The target is the Celp0028 effector-like protein from Hypocreomycetidae.

Target sequence: MLSSNLLAAFLLSSVTALPSSRTYAPDDVIVILSDGSTGVMKAAEYDLLEAGTPVASPAASQNDTAASPISRRCEQSTEFQVISDEVLLGWDIAISPIAASIDGDATIAVSAGHSVSNTLSIGSSISTSFAEGILGMSMSIDYSQTWSTENSQSLSFAIPAGKYGVIISQPSIRRITGHVWSGCTDGPERKRTDFTSDSYENQNYGSMLWIKGVLRLCSSDKYPIPFCNGQGEHR

Starting minibinder sequence: SEQLERDYSRVRRYVARAQTAKSPEARREAIRKLDEVVREGELPEEDRRKFQRVVEEAKRLPPEEWRKLINSPEFKEVMEILQ

Co-folded model of the target and the binder:
């Protein structure tokens, strides 16, 4: 009595609808439109438009860049000074496997397992957790936030015949740079260290939740595939 | 001079505190102190005028628009002076 009806009900439990999928052409570029939604632009058109966004340099290791003696007869403080708060175009992040196409019939899809995190790089004289507390609150950045590709078949690209291809994200990075002043900060005997903060925003690409940026196919006649933006190779 | 360096350091401090204030009240207090140092400090008149323009924008802009201030030419000029 229990086995047939309960087993049938159990086997019918929760079917998650898969997101609808779309296969993009090799020269399609998924962009953020002025109204904040996603749209599609041909690569030739996209490349002609100045994206207007400077390409991010890698964050350098931060060092203490100034050493001043600290007066012992003053009130000690720690002050964070923001110098810039810009949006940059990030280097390629691979969000699919690499595949080859012989006849132009191969496609690849976004897959899980790729991740990126909000980061703060700061000179060693300042506690990272302390700095994350101050900057996180004041700049509305969650430094514990990570992003990973969802398990999604919703975005696929065709690969041109005779080429290797990989789907890439070129994220919009909010880069904040500045100094931390410590010691007797109201006098000449203050110490300065540098910081760099990189952070990302959410964006839906159909049913895929990822970081805001540009999605496109990066393809090459050769393996490994050179980065389409930035320095490096996809392997 | 020692007083001049102290006044520049106070400007730097209160700009920093306004940028990283925990609350609207703390931000307003940091801007008030910044305004006081800029008006009453022994600063070169050229630099005082530049700082005053930033103070007036800091008073006017709501917190969510401060990225516009930080990226403005006026603010970048002030940060060059305060380096």
């Amino acid at each position: 009595m229990l086995s047939s009806n309960l087993l049938a009900a159990f086997l019918l439990s929760s079917v998650t609808a898969l997101p609808s999928s779309r296969t993009y052409a090799p020269d399609d570029v998924i962009v953020i439109l002025s109204d904040g939604s996603t749209g599609v632009m041909k690569a030739a058109e996209y490349d002609l438009l100045e994206a207007g966004t400077p390409v991010a340099s890698p964050a350098a290791s931060q060092n203490d860049t100034a050493a001043s003696p600290i007066s012992r007869r003053c009130e000690q403080s720690t002050e964070f000074q923001v110098i810039s708060d810009e949006v940059l175009l990030g280097w390629d992040i691979a969000i699919s496997p690499i595949a080859a196409s012989i006849d132009g019939d191969a496609t690849i899809a976004v897959s899980a397992g790729h991740s990126v995190s909000n980061t703060l790089s700061i000179g060693s004289s300042i506690s990272t957790s302390f700095a994350e507390g101050i900057l996180g609150m004041s700049m509305s950045i969650d430094y514990s936030q990570t992003w990973s590709t969802e398990n999604s078949q919703s975005l696929s690209f065709a690969i041109p015949a005779g080429k290797y291809g990989v789907i890439i994200s070129q994220p919009s990075i909010r880069r904040i740079t500045g100094h931390v002043w410590s010691g007797c900060t109201d006098g000449p005997e203050r110490k300065r260290t540098d910081f760099t903060s990189d952070s990302y925003e959410n964006q839906n690409y159909g049913s895929m939740l990822w970081i805001k940026g540009v999605l496109r196919l990066c393809s090459s006649d050769k393996y490994p595939i050179p980065f389409c933006n930035g320095q490096g190779e996809h392997r | 001079s020692e007083q001049l360096e102290r006044d520049y350091s106070r400007v730097r401090r209160y700009v920093a505190r306004a940028q990283t204030a925990k609350s609207p009240e703390a931000r307003r207090e940091a801007i008030r102190k910044l305004d006081e140092v800029v008006r009453e400090g022994e600063l070169p008149e050229e630099d005082r005028r530049k700082f005053q323009r930033v103070v007036e924008e800091a008073k006017r802009l709501p917190p969510e628009e401060w990225r516009k201030l930080i990226n403005s030419p006026e603010f970048k000029e002030v940060m060059e002076i305060l380096q």

All structures and effects described here are computed predictions, and none has been measured experimentally.

## Variant 1: R6K+R67K

R6K+R67K is predicted to bind worse than the starting design, which remains the running best. In binder helix 4, R67 forms a salt bridge with target D85; lysine keeps the packing but loses the bridge. Position 6, in helix 1, only grazes target D186 either way, although binder S9 and R13 lose their contacts with that aspartate. Weaker charge pairing may explain the loss, but neither mutation is isolated.

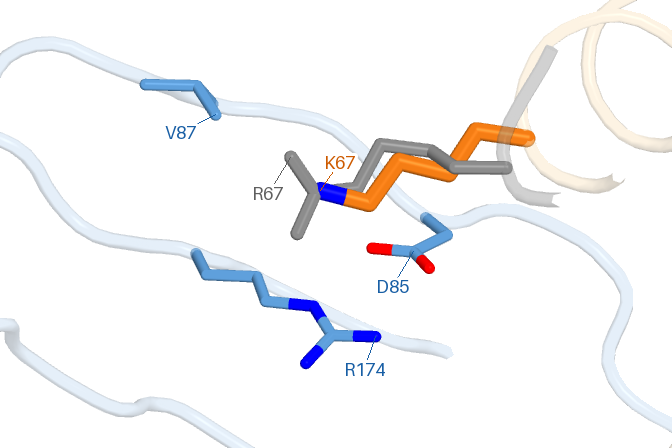
R67K beside target D85, V87 and R174, with the old side chain gray, the new one orange and target residues blue. Throughout, dashed lines are the polar contacts of just the one model drawn; the text follows the consensus of the predictions, so the two can differ.

## Variant 2: S9N+E77D

S9N+E77D is favored by the calculation and becomes the running best. Binder S9 rests against target D186, whereas the longer asparagine hydrogen-bonds to the backbone of G187 in the same loop. Binder R13 also trades its salt bridge with D186 for contacts with target S77 and W181. Binder position 77 makes no lasting contact, so S9N is the likelier, though unproven, contributor.

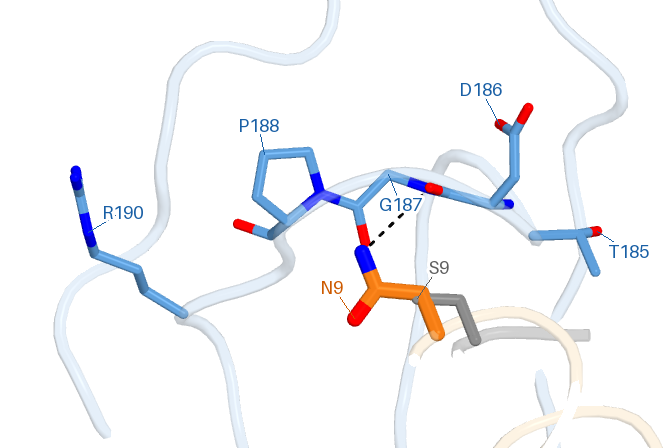
S9N with the target loop residues T185, D186, G187, P188 and R190.

## Variant 3: Q19L

Q19L brings a large predicted loss, with no reliable binding pose. Binder Q19, in helix 1, lies against target V82 and hydrogen-bonds to its backbone. Leucine cannot make that bond, which suggests that this target strand needs a polar partner.

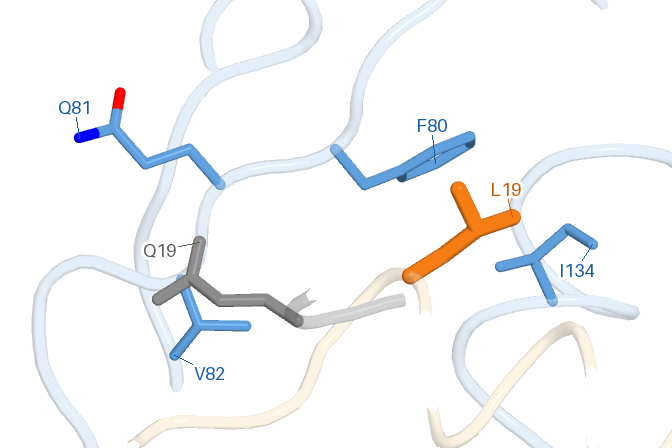
Q19L near target F80, Q81, V82 and I134.

## Variant 4: R13K+M79E

For R13K+M79E, the predicted effect is negative. Binder R13 hydrogen-bonds to target S77 and C184, pairs with E79 and lies against W181; lysine gives up the hydrogen bonds and pairs with D186 instead. In helix 5, binder M79 packs against target Q81 and I83. Glutamate hydrogen-bonds to Q81 but puts a charge beside the nonpolar I83. This variant alone cannot apportion the loss.

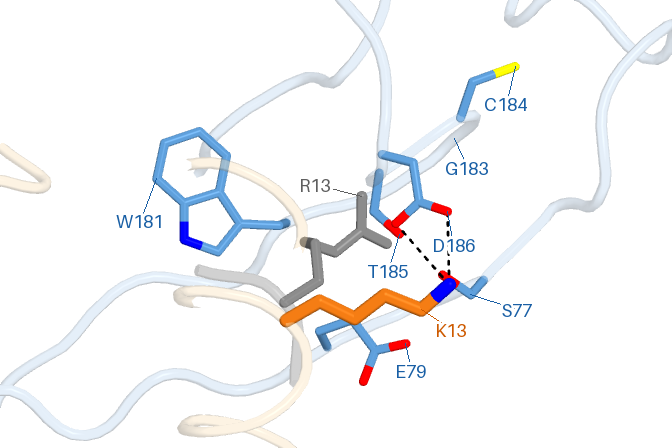
R13K among target S77, E79, W181, C184 and D186.

## Variant 5: A16D+R17W

A16D+R17W is predicted to diminish binding sharply, and the complex cannot be modelled with confidence. Both helix 1 positions face target E79: A16 fits against it and Q81, while R17 forms a salt bridge with it. Aspartate would bring a like charge close, and tryptophan would replace the bridge with bulk. Either could be responsible.

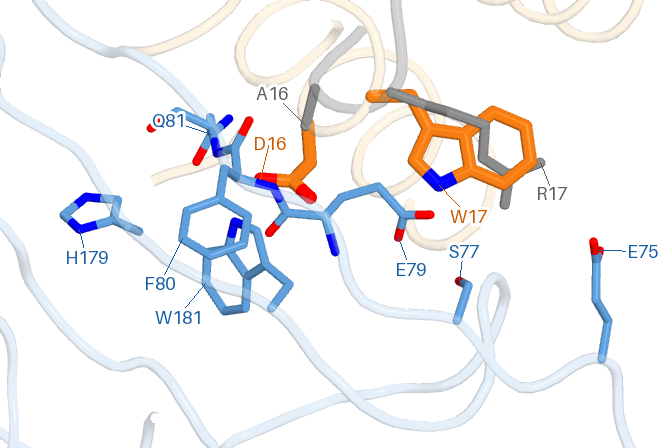
A16D+R17W laid onto the earlier design's pose, with target E75, E79, Q81 and W181.

## Variant 6: Y14G

The calculation disfavors Y14G. Binder Y14 only brushes target T185, so little direct contact is lost, but neighbouring R13 leaves target S77 and E79 for D186. Glycine is a poor helix former and may loosen helix 1.

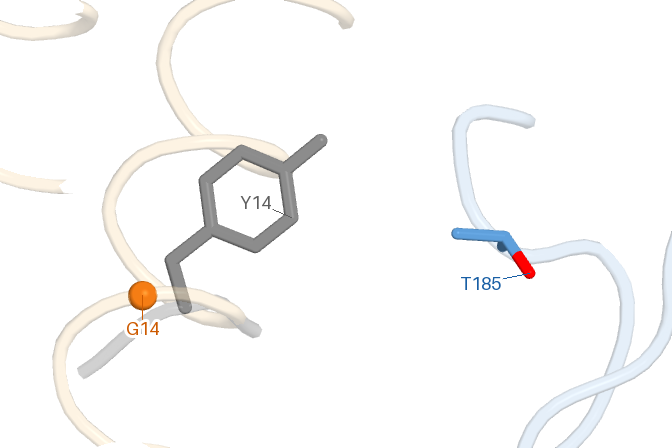
Y14G beside target T185.

## Variant 7: R13Q+R67Y

R13Q+R67Y is predicted to bind far worse. Glutamine at binder position 13 hydrogen-bonds to the backbone of target T185 but cannot form a salt bridge with E79. Tyrosine at 67 likewise loses the bridge to target D85 and hardly reaches it. Removing positive charge from two acidic sites plausibly explains the loss, though the shares are unknown.

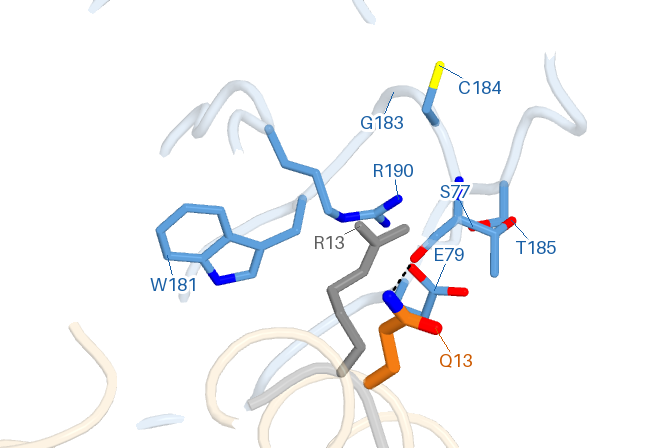
R13Q among target S77, E79, W181, T185 and R190.

## Variant 8: N9T+Q19W

With N9T+Q19W, the predicted loss is large and no dependable pose emerges. The shorter threonine may not reach the backbone of target G187, and tryptophan is probably too bulky to copy glutamine's bond to target V82. The result agrees with Q19L, although N9T may add to it.

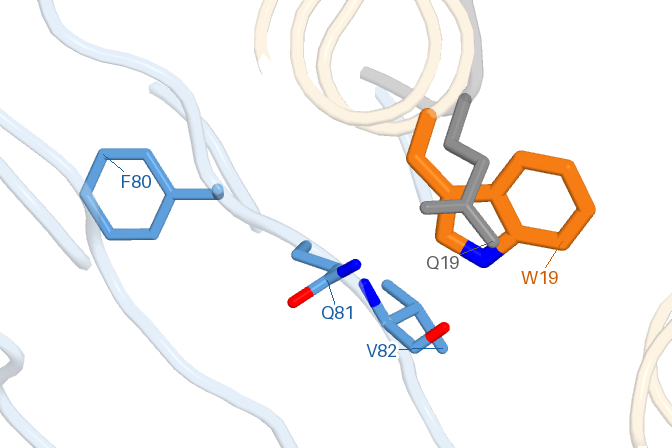
Q19W laid onto the earlier design's pose, with target F80, Q81 and V82.

## Variant 9: R17Q+L43F

R17Q+L43F is predicted to diminish binding. Binder R17 pairs with target E79 and hydrogen-bonds to T185, while glutamine retains only a marginal contact with E79. Binder R13 loses its bridge to E79 too. Lost charge pairing is the likely cause, although position 43, in a binder loop without stable target contacts, could act through the fold.

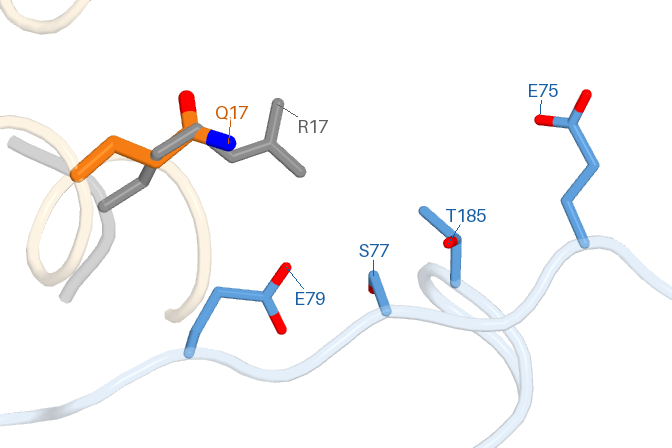
R17Q near target E75, S77, E79 and T185.

## Variant 10: R13K

R13K alone leaves predicted binding about unchanged, and the running best is retained. Lysine loses arginine's hydrogen bonds but forms salt bridges with target E75 and D186. Positive charge here thus seems to matter more than the exact partners. The comparison also points to M79E as the liability in variant 4.

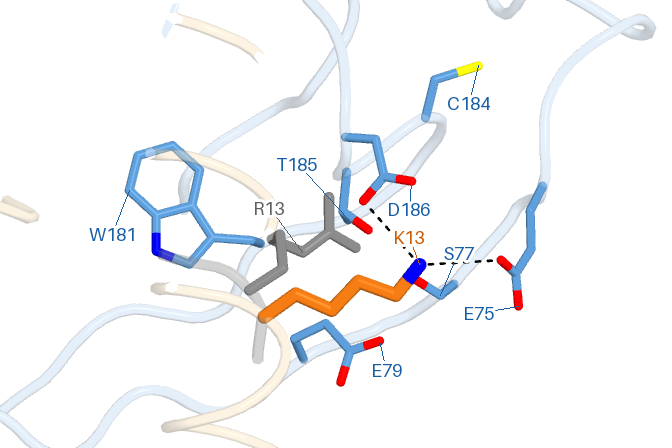
R13K among target E75, S77, E79, W181 and D186.

## Variant 11: N71I

N71I yields a predicted gain and is carried forward. Binder N71, in helix 4, hydrogen-bonds to the backbone of target D85; isoleucine packs against that residue instead, and binder T20 gains contact with target I134. Nonpolar packing on this strand appears to be worth more than the hydrogen bond.

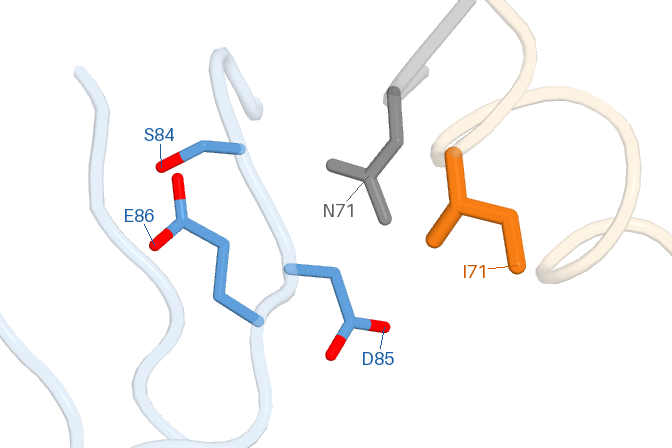
N71I beside target S84, D85 and E86.

## Variant 12: E5K+K22L

E5K+K22L is predicted to boost binding, making it the new running best. In the loop after helix 1, binder K22 touches target M137, whereas leucine covers both I134 and M137, a good match for these nonpolar helix residues. Binder T20 leaves I134 and hydrogen-bonds to the backbone of target F80. Position 5 has no persistent contact before or after, so K22L probably contributes more, though it is not tested alone.

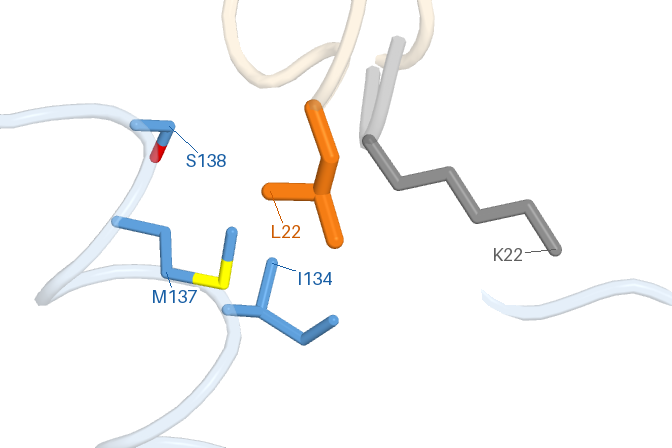
K22L with target I134, M137 and S138.

## Variant 13: Y14H+I71V

The predicted effect of Y14H+I71V is negative. In the running best, binder I71 spans target V82 through D85, but the smaller valine only skims D85. Histidine loses the packing of binder Y14 on target T185, and binder R6 and N9 lose contact with target D186. Both smaller side chains may therefore contribute.

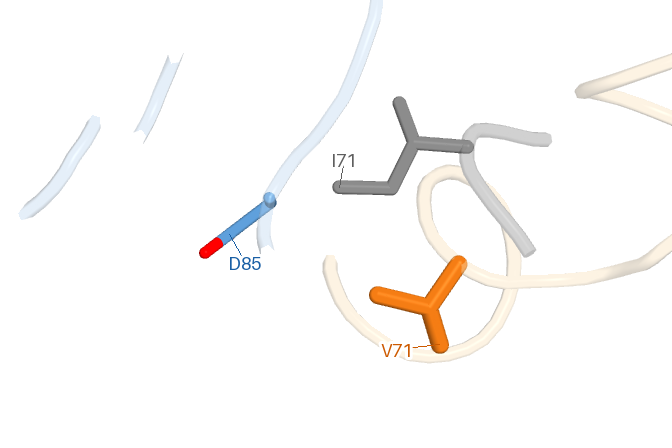
I71V beside target D85, with the old binder laid onto the new pose.

## Variant 14: A21N+R67Q

A21N+R67Q is disfavored by the calculation. Binder R67 now packs against target V82 and M139 rather than pairing with D85, and glutamine keeps only M139. Asparagine at binder loop position 21 loses alanine's slight contact with target S138. Reduced packing or an altered loop could account for the result.

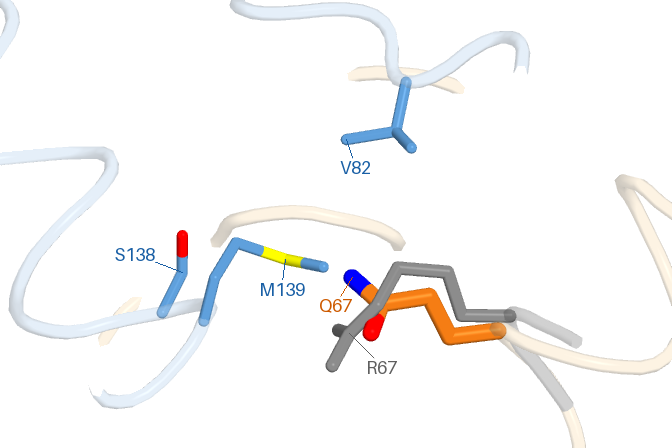
R67Q near target V82, S138 and M139.

## Variant 15: R67M

R67M makes no appreciable difference to predicted binding and is not kept. Methionine preserves the contact with target V82 but loses M139, while the backbone of binder Q83 gains a hydrogen bond to target R190. In this setting, position 67 apparently does not need a charge.

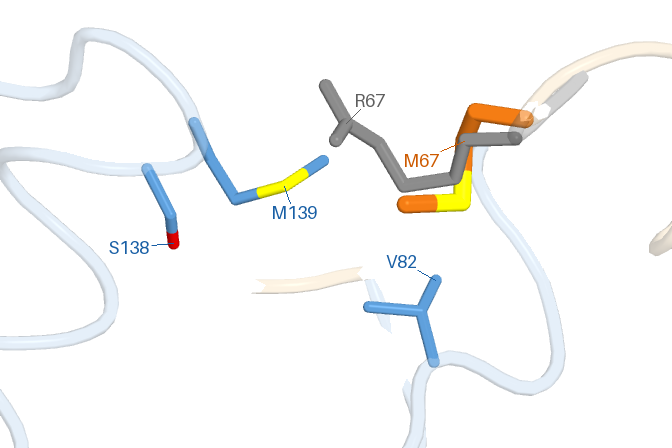
R67M near target V82, S138 and M139.

## The final design and what the target favors

The best design overall is variant 12, carrying E5K+S9N+K22L+N71I+E77D. It is predicted to bind far better than the start, with a confidently modelled interface.

Final sequence: SEQLKRDYNRVRRYVARAQTALSPEARREAIRKLDEVVREGELPEEDRRKFQRVVEEAKRLPPEEWRKLIISPEFKDVMEILQ

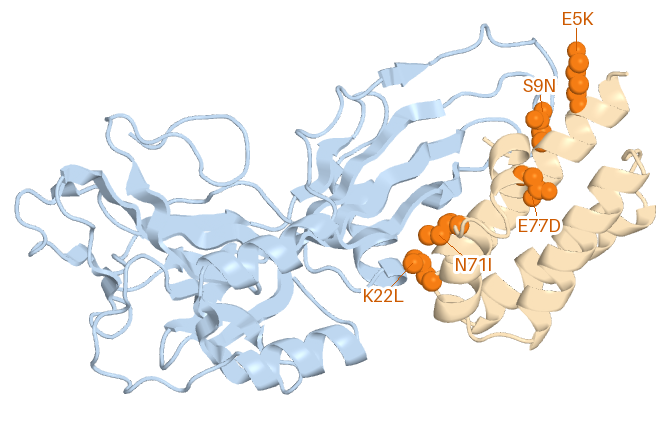
The final complex, with the target pale blue, the binder pale orange and the side chains that differ from the start as orange spheres.

The predictions favor an interface carried mainly by binder helix 1. Its polar contacts are glutamine at 19 for the backbone of target V82, asparagine at 9 for the D186–G187 loop, and positive side chains at 13 and 17 for the acidic surface around E79. Arginine and lysine serve about equally at 13. Tyrosine is preferred at 14, and a small, uncharged residue appears to suit 16.

Nonpolar packing completes the interface, with leucine at binder position 22 against target I134 and M137, isoleucine at 71 along V82 to D85, and arginine or methionine at 67 against V82.

The calculations argue most clearly against replacing Q19 with a hydrophobic residue, and also against glycine at 14. Evidence from paired mutations further discourages removing the charge at 13 or 17, placing an acid at 16 or 79, and shortening the side chain at 71.